# Mutations in a nanobody modelled against a carboxymuconolactone decarboxylase-like protein

The target was a bacterial carboxymuconolactone decarboxylase-like domain-containing protein.

Target sequence: MTESKKSGVDVRRQVMGDAFVDRALGNATEFTQPLQDFVNEHAWGGVWNREGLPLKTRSLITLAALTALKCPQELKGHVRGALNNGCTVDEIREALLHCAVYAGVPAAIDAFRAAQEVIDSYEKS

Starting nanobody, numbered sequentially along the chain: QVQLQESGGGLVQPGGSLRLSCAASGSVSLIKLMGWYRQPPGKQREWVATITSNGVINYADSVKGRFAISRDNAKNTVYLQMNDLKPEDTAVYYCNAWTRDGDSWGQGTQVTVSS

Folding the sequences together gives this model.
């Protein structure tokens, strides 16, 4: 297995923000730590750090997947991540609307509601 | 409320070493994670290293292998051993402590790496 040039934790902080990552790592318990290790190594260090897609594109794909899986709590974090990566509110709207066609209207409604909460509170410096 | 006091900054030549300290006081039992950030001249603050209350350590790629974070729980103090310092490590270094109610920051300590 080829070692990644960029560590998963660095990519995770770049996309999700330092505050998000500090909360995720600070809240980890002995029970949950292996999941955090897995996420940092394989999601962030194995997929997100690849150069084949821009980070903003990866964020939009992630939003679509979380919409289809009906995971609104995880979706909220990734809406913030998408905004951090330079996705516009318009691009997020289009990605979620696309999901209404392929993942169903109820899933899309839940995703829009969750995304709206983050967009209303988002503060970019 | 958590209070943080950094020490150990200074001027050092390239290739040199410094050890930063950060003593925590106040509501220290609430601390779940401590770490170091730095703000280079004219740039935004950037993450350097963290250590969780359970001892899980992570480093920014730019410092991995050169910096080491450690903790003395009896003194509620974290350390950052900085070796093989480079001019790009020049920054104000800030200690951070994270709790579920928010985070606390120290006042910062200047590290300058120059001939």
């Amino acid at each position: 297995m080829t070692e990644s040039k960029k560590s998963g934790v660095d990519v995770r902080r770049q996309v999700m923000g330092d505050a998000f990552v500090d909360r995720a790592l600070g809240n980890a318990t002995e029970f949950t730590q292996p999941l955090q290790d897995f996420v940092n190594e394989h999601a962030w260090g194995g997929v997100w750090n690849r150069e084949g897609l821009p980070l903003k594109t990866r964020s939009l794909i992630t939003l679509a997947a979380l919409t289809a899986l009906k995971c609104p709590q995880e979706l909220k974090g990734h809406v913030r991540g998408a905004l951090n990566n330079g996705c516009t509110v318009d691009e997020i709207r289009e990605a979620l609307l696309h999901c209404a066609v392929y993942a169903g209207v109820p899933a899309a409604i839940d995703a829009f509601r969750a995304a709206q909460e983050v967009i209303d509170s988002y503060e970019k410096s | 409320q958590v209070q943080l006091q950094e020490s150990g900054g200074g001027l050092v030549q390239p290739g040199g070493s410094l050890r930063l300290s950060c003593a925590a006081s106040g509501s220290v039992s609430l601390i779940k994670l401590m770490g170091w950030y730095r703000q280079p001249p004219g740039k935004q603050r950037e993450w350097v290293a963290t250590i969780t209350s359970n001892g899980v350590i992570n480093y920014a790629d730019s410092v991995k292998g050169r910096f080491a974070i450690s903790r003395d729980n009896a003194k509620n103090t974290v350390y950052l051993q900085m070796n093989d310092l480079k001019p790009e490590d020049t920054a104000v270094y800030y200690c951070n402590a994270w709790t579920r109610d928010g985070d606390s920051w120290g006042q910062g300590t200047q590290v300058t790496v120059s001939s």

Binding was never measured; all structures and effects described here came from computational prediction.

1. The mutation R100Y, in CDR3 of the nanobody, replaced an arginine that formed a hydrogen bond with N27 of the target. Predicted affinity was much lower, and the starting design remained the parent. The mutant could not be placed on the target with confidence, so no new contacts could be assigned. Arginine carries several hydrogen-bond donors on a long, flexible arm, and a rigid, uncharged tyrosine may have been unable to serve the same partner.

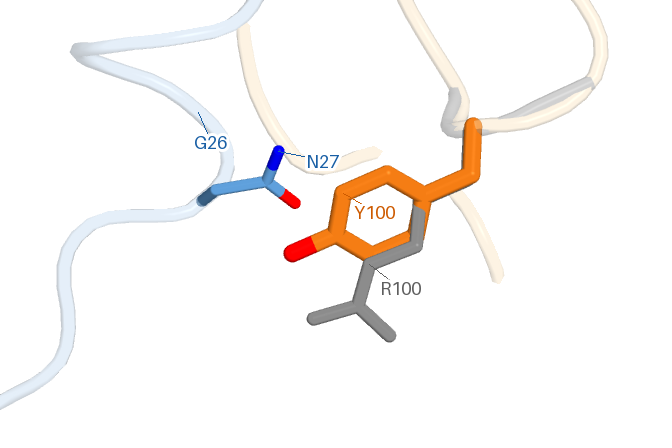
R100Y is shown with target residues G26 and N27, with the old side chain in gray, the new one in orange and the target's residues in blue. The close-ups each come from a single predicted structure, whose polar contacts are dashed; the description keeps to bonds found in a majority of the models.

2. L30S in CDR1 was combined with W98Y in CDR3. L30 had no persistent contact with the target, whereas W98 lay against target residues D22, R23 and G26. The pair was predicted to improve binding, and this mutant became the parent. S30 also stayed clear of the target. Y98 kept the packing on R23 and G26, gave up D22, and both touched and hydrogen-bonded to N27; the nanobody's K32 gained a hydrogen bond to N27 as well. Tyrosine offers an aromatic face together with a hydroxyl group, which plausibly suited this partly polar patch, although a contribution from S30 could not be excluded.

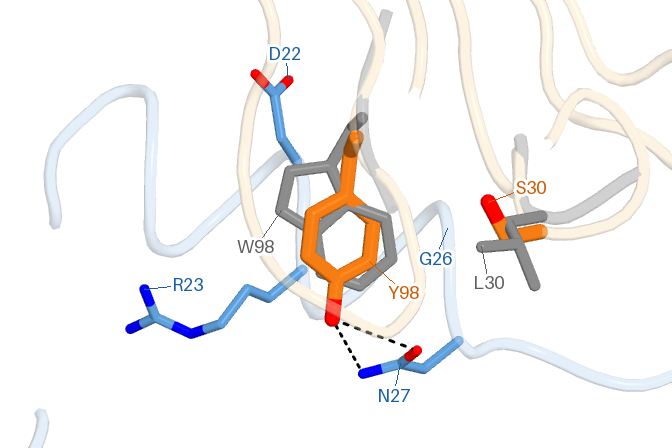
W98Y and L30S are shown with target residues D22, R23, G26 and N27.

3. Two CDR3 mutations, N96K and Y98G, were made together. N96 only grazed the target's D22, while Y98 packed against R23, G26 and N27 and hydrogen-bonded to the last of these. Predicted affinity was essentially unchanged, and the parent was kept. K96 formed a salt bridge with D22, but G98 had no lasting contact. The nanobody also lost the hydrogen bond from its K32 to target N27 and the packing of its L33 on target L25. The new ion pair may have offset these losses, which would explain how an entire aromatic side chain could be removed at little net cost.

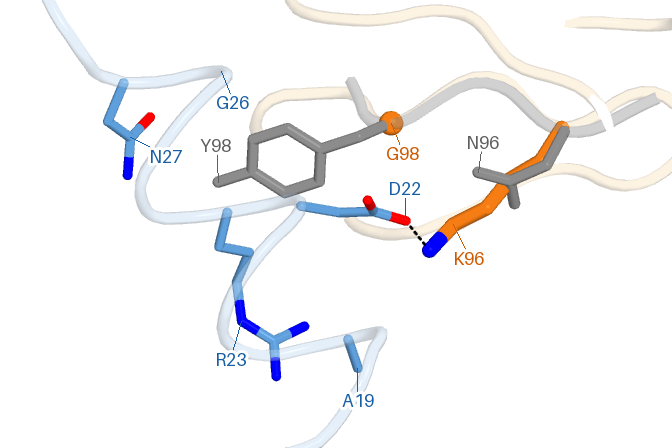
Y98G and N96K are shown with target residues A19, D22, R23, G26 and N27.

4. In CDR2, T52W exchanged a threonine that rested on the target's L25 for tryptophan. The calculation strongly disfavored the mutant, and it was discarded. No reliable binding arrangement emerged. Although tryptophan often packs well against leucine, the small threonine already reached this partner, and there was probably too little room for an indole ring.

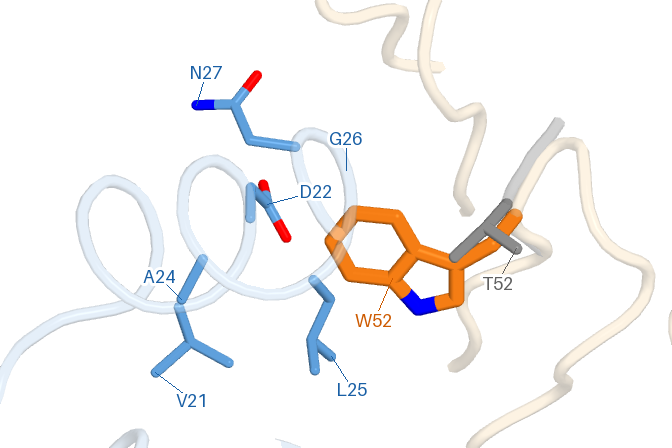
T52W is shown with target residues V21, D22, A24, L25, G26 and N27.

5. The next mutant carried T50S in CDR2 and Y98K in CDR3. T50 made only glancing contact with target residues R13 and D22; Y98 covered R23, G26 and N27, with its hydrogen bond to N27. Together the mutations were predicted to impair binding severely, so the parent stood. The model found no dependable docking position. T50S removed just a methyl group, whereas Y98K put a positive charge where the ring had met the target's R23. Repulsion was a plausible cause, but the two effects were not separated.

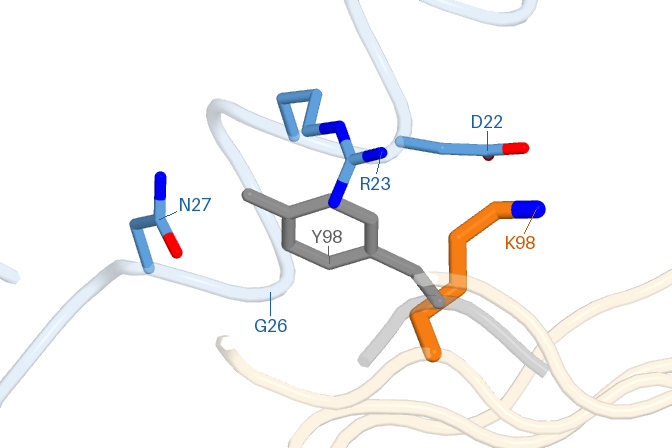
Y98K is shown with target residues D22, R23, G26 and N27.

6. N54R and N58R introduced two arginines into CDR2. In the parent, N54 hydrogen-bonded to the backbone of target A28, and N58 packed against target V9. Predicted affinity decreased sharply, and neither mutation was retained. The position of the nanobody on the target became uncertain. A long, charged side chain may have been a poor partner for the nonpolar V9, or the two arginines may have crowded the interface. Any attraction to the target's nearby E30 was evidently insufficient.

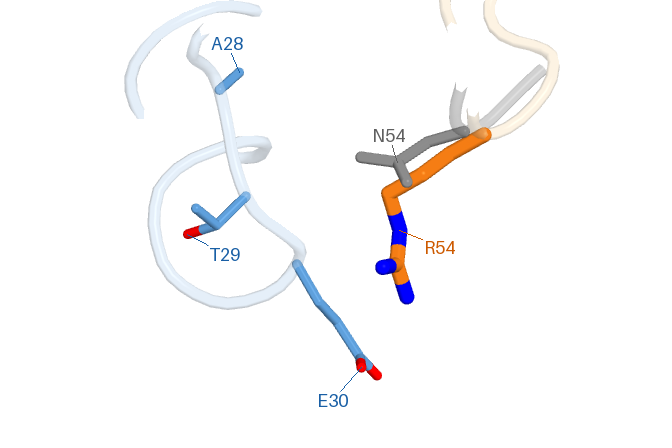
N54R is shown with target residues A28, T29 and E30.

7. N54H was paired with V56Y, also in CDR2. The asparagine supplied the hydrogen bond to the target's A28 backbone, and the valine lay against the target's Q33. The calculation rated the mutant about level with the parent, which was kept. H54 packed on A28 and hydrogen-bonded to Q33, while Y56 touched Q33 much as valine had. One hydrogen bond had apparently been traded for another, and the larger side chain at position 56 found no additional partner.

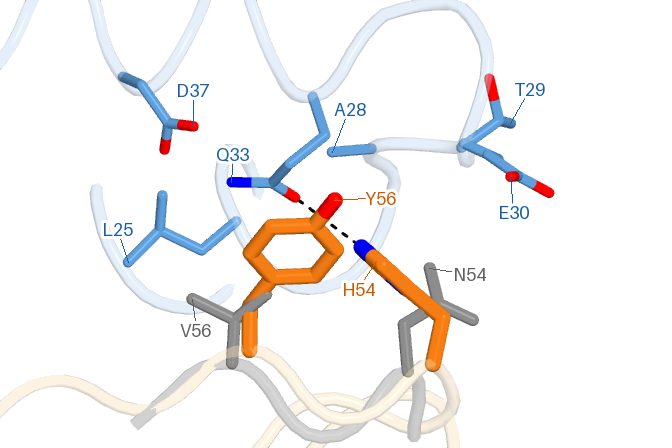
N54H and V56Y are shown with target residues L25, A28, T29, E30, Q33 and D37.

8. T50Y and N54Y placed tyrosines at two CDR2 positions. T50 had lightly brushed target R13 and D22, and N54 had bonded to the backbone of target A28. This mutant's predicted affinity was far lower, and it was set aside. Y50 packed on the target's L25 and Y54 on its E30, but the A28 hydrogen bond was gone and the nanobody's T52 no longer touched L25. The ring at position 50 may have displaced its neighbor from a better fit, though either tyrosine could have been responsible. New contacts did not in themselves make a better interface.

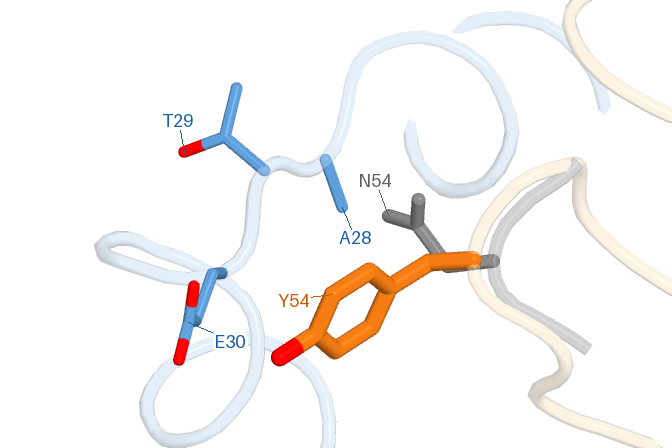
N54Y is shown with target residues A28, T29 and E30.

9. Glutamates were introduced in CDR1 and CDR3 by K32E and Y98E. K32 packed on target G26, Y98 packed on R23, G26 and N27, and both hydrogen-bonded to N27. The combination was heavily disfavored by the calculation, leaving the parent in place. No well-defined complex was obtained. Both residues could previously donate a hydrogen bond, which a charged carboxylate cannot do. The added negative charge may also have been unwelcome on a face that carries the target's D18 and D22, despite the presence of R23.

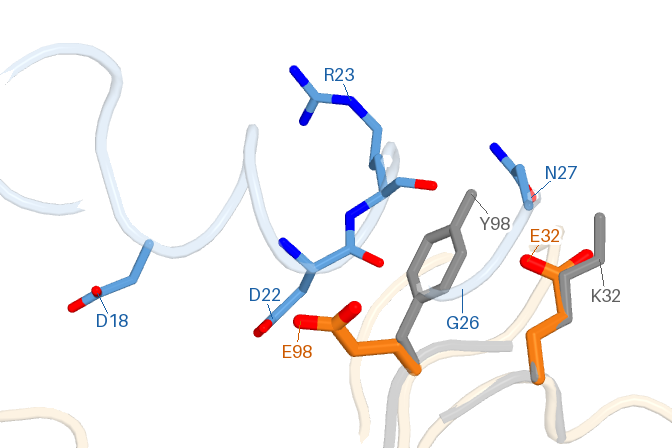
Y98E and K32E are shown with target residues D18, D22, R23, G26 and N27.

10. Y98E was next combined with L33K in CDR1. L33 sat against target residues D22, L25 and G26, adjoining the patch of R23, G26 and N27 held by Y98. A large decrease in predicted affinity followed, and the mutant was dropped. Its orientation on the target could not be established. Two uncharged packing residues had become charged, and the cost of stripping water from them probably outweighed any pairing with D22 or R23. The share due to each remained unresolved in this mutant.

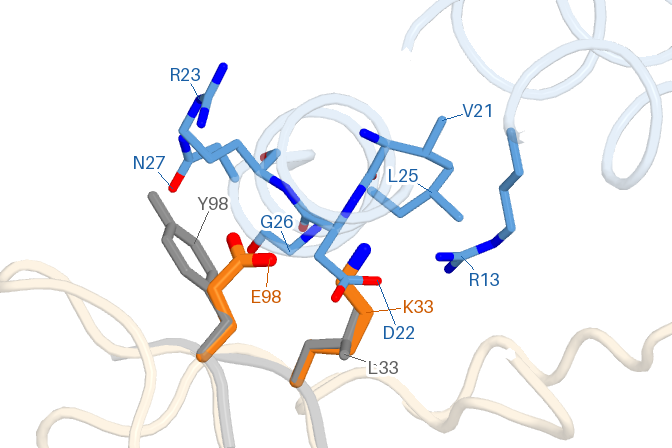
Y98E and L33K are shown with target residues R13, V21, D22, R23, L25, G26 and N27.

11. L33F in CDR1 and N58H in CDR2 replaced the leucine that contacted target D22, L25 and G26 and the asparagine that contacted target V9. Binding was predicted to be greatly impaired, and the parent was unchanged. The calculation gave no trustworthy complex from which to read contacts. Phenylalanine preserved the nonpolar character of position 33, but its broad, flat ring may not have fitted the space occupied by a branched leucine. The histidine could equally have contributed.

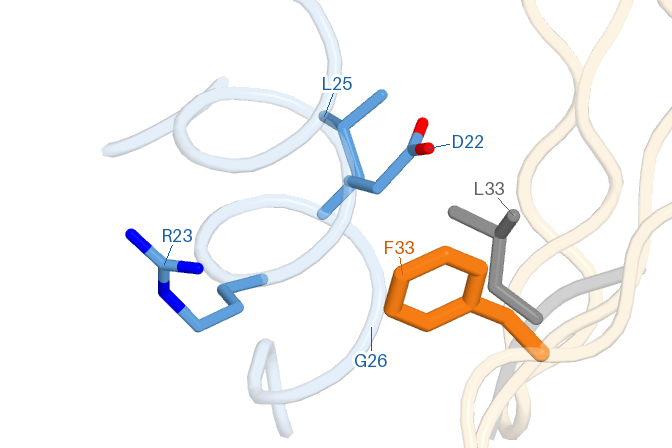
L33F is shown with target residues D22, R23, L25 and G26.

12. The single mutation N54L removed the CDR2 amide that hydrogen-bonded to the backbone of target A28. Predicted affinity increased, and the mutant became the parent, now carrying L30S, N54L and W98Y. L54 packed against T29 and E30 in the same target loop. Leucine is close to asparagine in size and could cover the nonpolar portions of these residues with little added bulk. An exposed hydrogen bond competes with water and may be worth less than such packing. The longer arginine and the aromatic histidine and tyrosine had brought no gain here, though each was accompanied by another mutation.

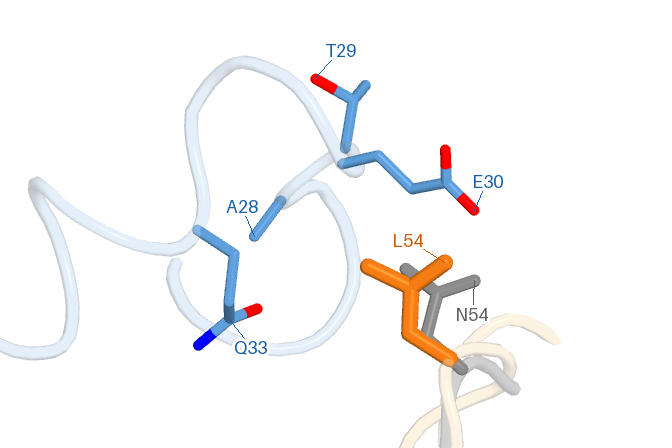
N54L is shown with target residues A28, T29, E30 and Q33.

13. L33K was then made alone, replacing the leucine that packed on target D22, L25 and G26. It was strongly disfavored by the calculation and was not carried forward. No convincing bound position was found, so this mutation was damaging even without Y98E. Although lysine might in principle pair with D22, the site appeared to need a compact nonpolar group against L25 and G26. Glycine has no side chain and leaves a shallow surface that a leucine can cover closely.

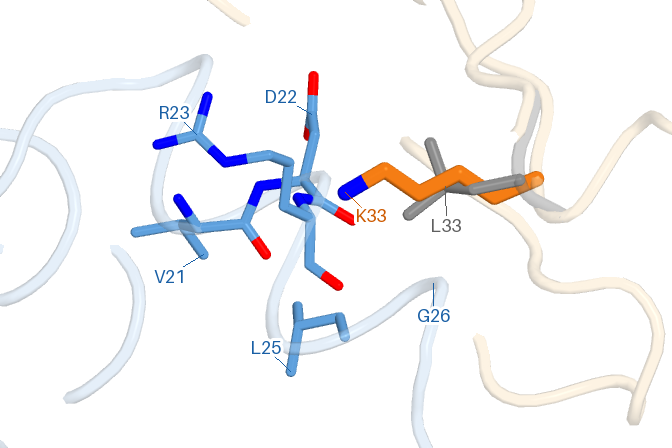
L33K is shown with target residues V21, D22, R23, L25 and G26.

14. K32E was also examined alone. The parent's lysine lay across target G26 and hydrogen-bonded to N27. Predicted affinity was markedly lower, and K32 was retained. The mutant lacked a reliable placement on the target, showing that this mutation, too, did not need Y98E to disrupt the model. Glutamate is shorter than lysine, lacks its donor group and reverses its charge; any of these differences could have weakened the hold on G26 and N27.

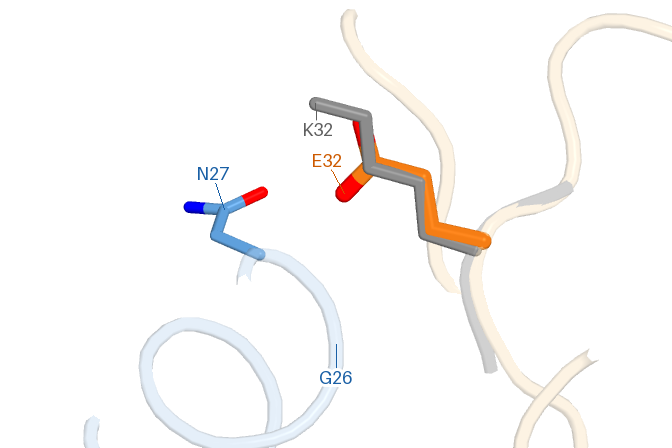
K32E is shown with target residues G26 and N27.

15. K32V and L54I introduced two β-branched residues. K32 had packed on target G26 and bonded to N27, while L54 had rested on target T29 and E30. The pair was predicted to impair binding, though less drastically than K32E, and was not kept. V32 still touched G26 but could not hydrogen-bond to N27, and I54 contacted T29 and Q33. The nanobody's Y98 also lost its packing on G26 and N27 and its hydrogen bond to N27. This suggested that K32 and Y98 supported one another, although an effect of I54 could not be ruled out.

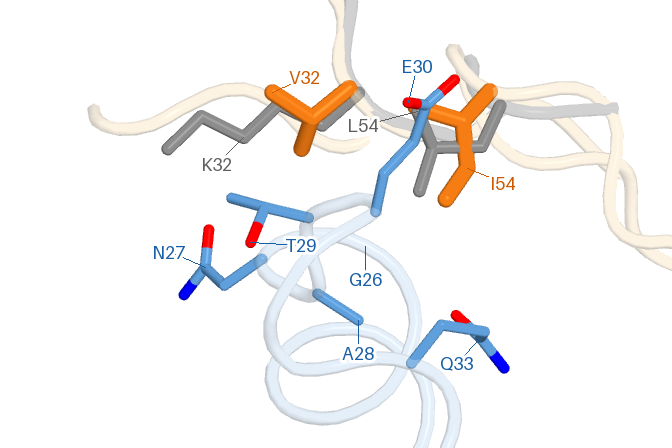
L54I and K32V are shown with target residues G26, N27, A28, T29, E30 and Q33.

16. N58Y in CDR2 was combined with D103T in CDR3. N58 touched only the target's V9, and D103 had no sustained target contact. The calculation favored this mutant, which became the parent. Y58 packed on both V9 and L25 and hydrogen-bonded to Q33, and the nanobody's T50 gained a hydrogen bond to target R13. T103 remained out of contact. Tyrosine seemed able to span two nonpolar residues while reaching a polar partner, a combination less readily supplied by arginine or the shorter histidine. Removal of the negative charge at position 103 may also have helped.

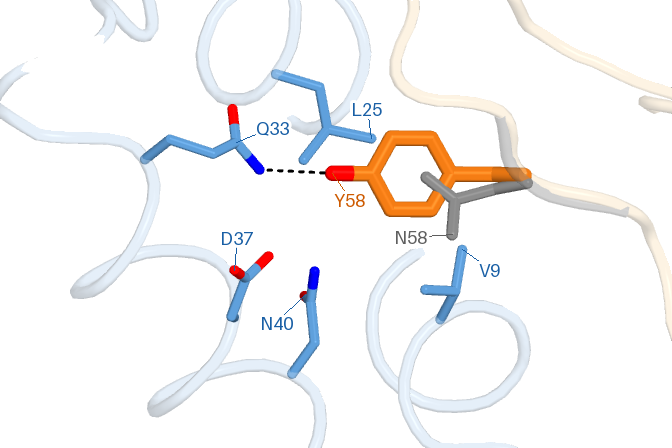
N58Y is shown with target residues V9, L25, Q33, D37 and N40.

The best design overall was mutant 16, carrying L30S, N54L, N58Y, W98Y and D103T. Its predicted affinity was much higher than that of the starting nanobody, and its interface was modelled with confidence.

Final sequence: QVQLQESGGGLVQPGGSLRLSCAASGSVSSIKLMGWYRQPPGKQREWVATITSLGVIYYADSVKGRFAISRDNAKNTVYLQMNDLKPEDTAVYYCNAYTRDGTSWGQGTQVTVSS

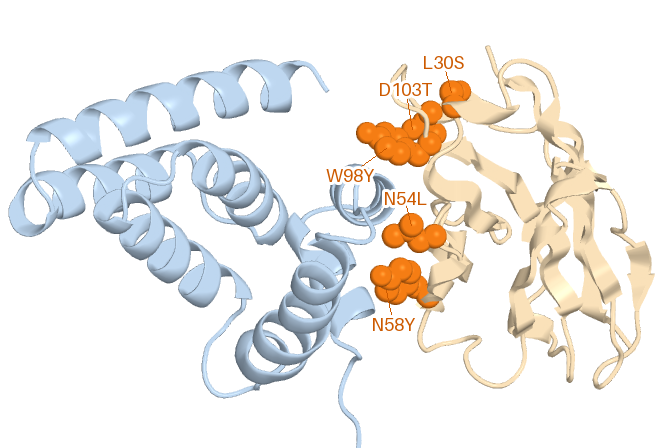
The final complex is shown with the target in pale blue, the nanobody in pale orange and the side chains that differ from the start as orange spheres.

The predictions favored a binder that covered the target's D22 to N27 stretch closely. Leucine at nanobody position 33 and the small threonine at 52 supplied packing around target L25, while K32 and Y98 both covered G26 and hydrogen-bonded to N27. In CDR2, leucine at 54 suited the target loop at T29, tyrosine at 58 linked V9, L25 and Q33, valine sufficed at 56, and T50 bonded to R13. The framework completed the interface: Y37 hydrogen-bonded to target R13 and D22, W47 packed on V9 and R13, and D61 bonded to S7 despite lying near the like-charged D10. These framework residues were never varied.

The calculation argued against lysine at nanobody position 33, glutamate at 32, tryptophan at 52 and tyrosine in place of R100. With less certainty, because other mutations accompanied them, it also disfavored a charge at 98, arginines at 54 and 58, and aromatic rings at 33 and 50. Overall, it preferred nonpolar groups sized to the available space, together with tyrosines placed where both ring and hydroxyl could find a partner.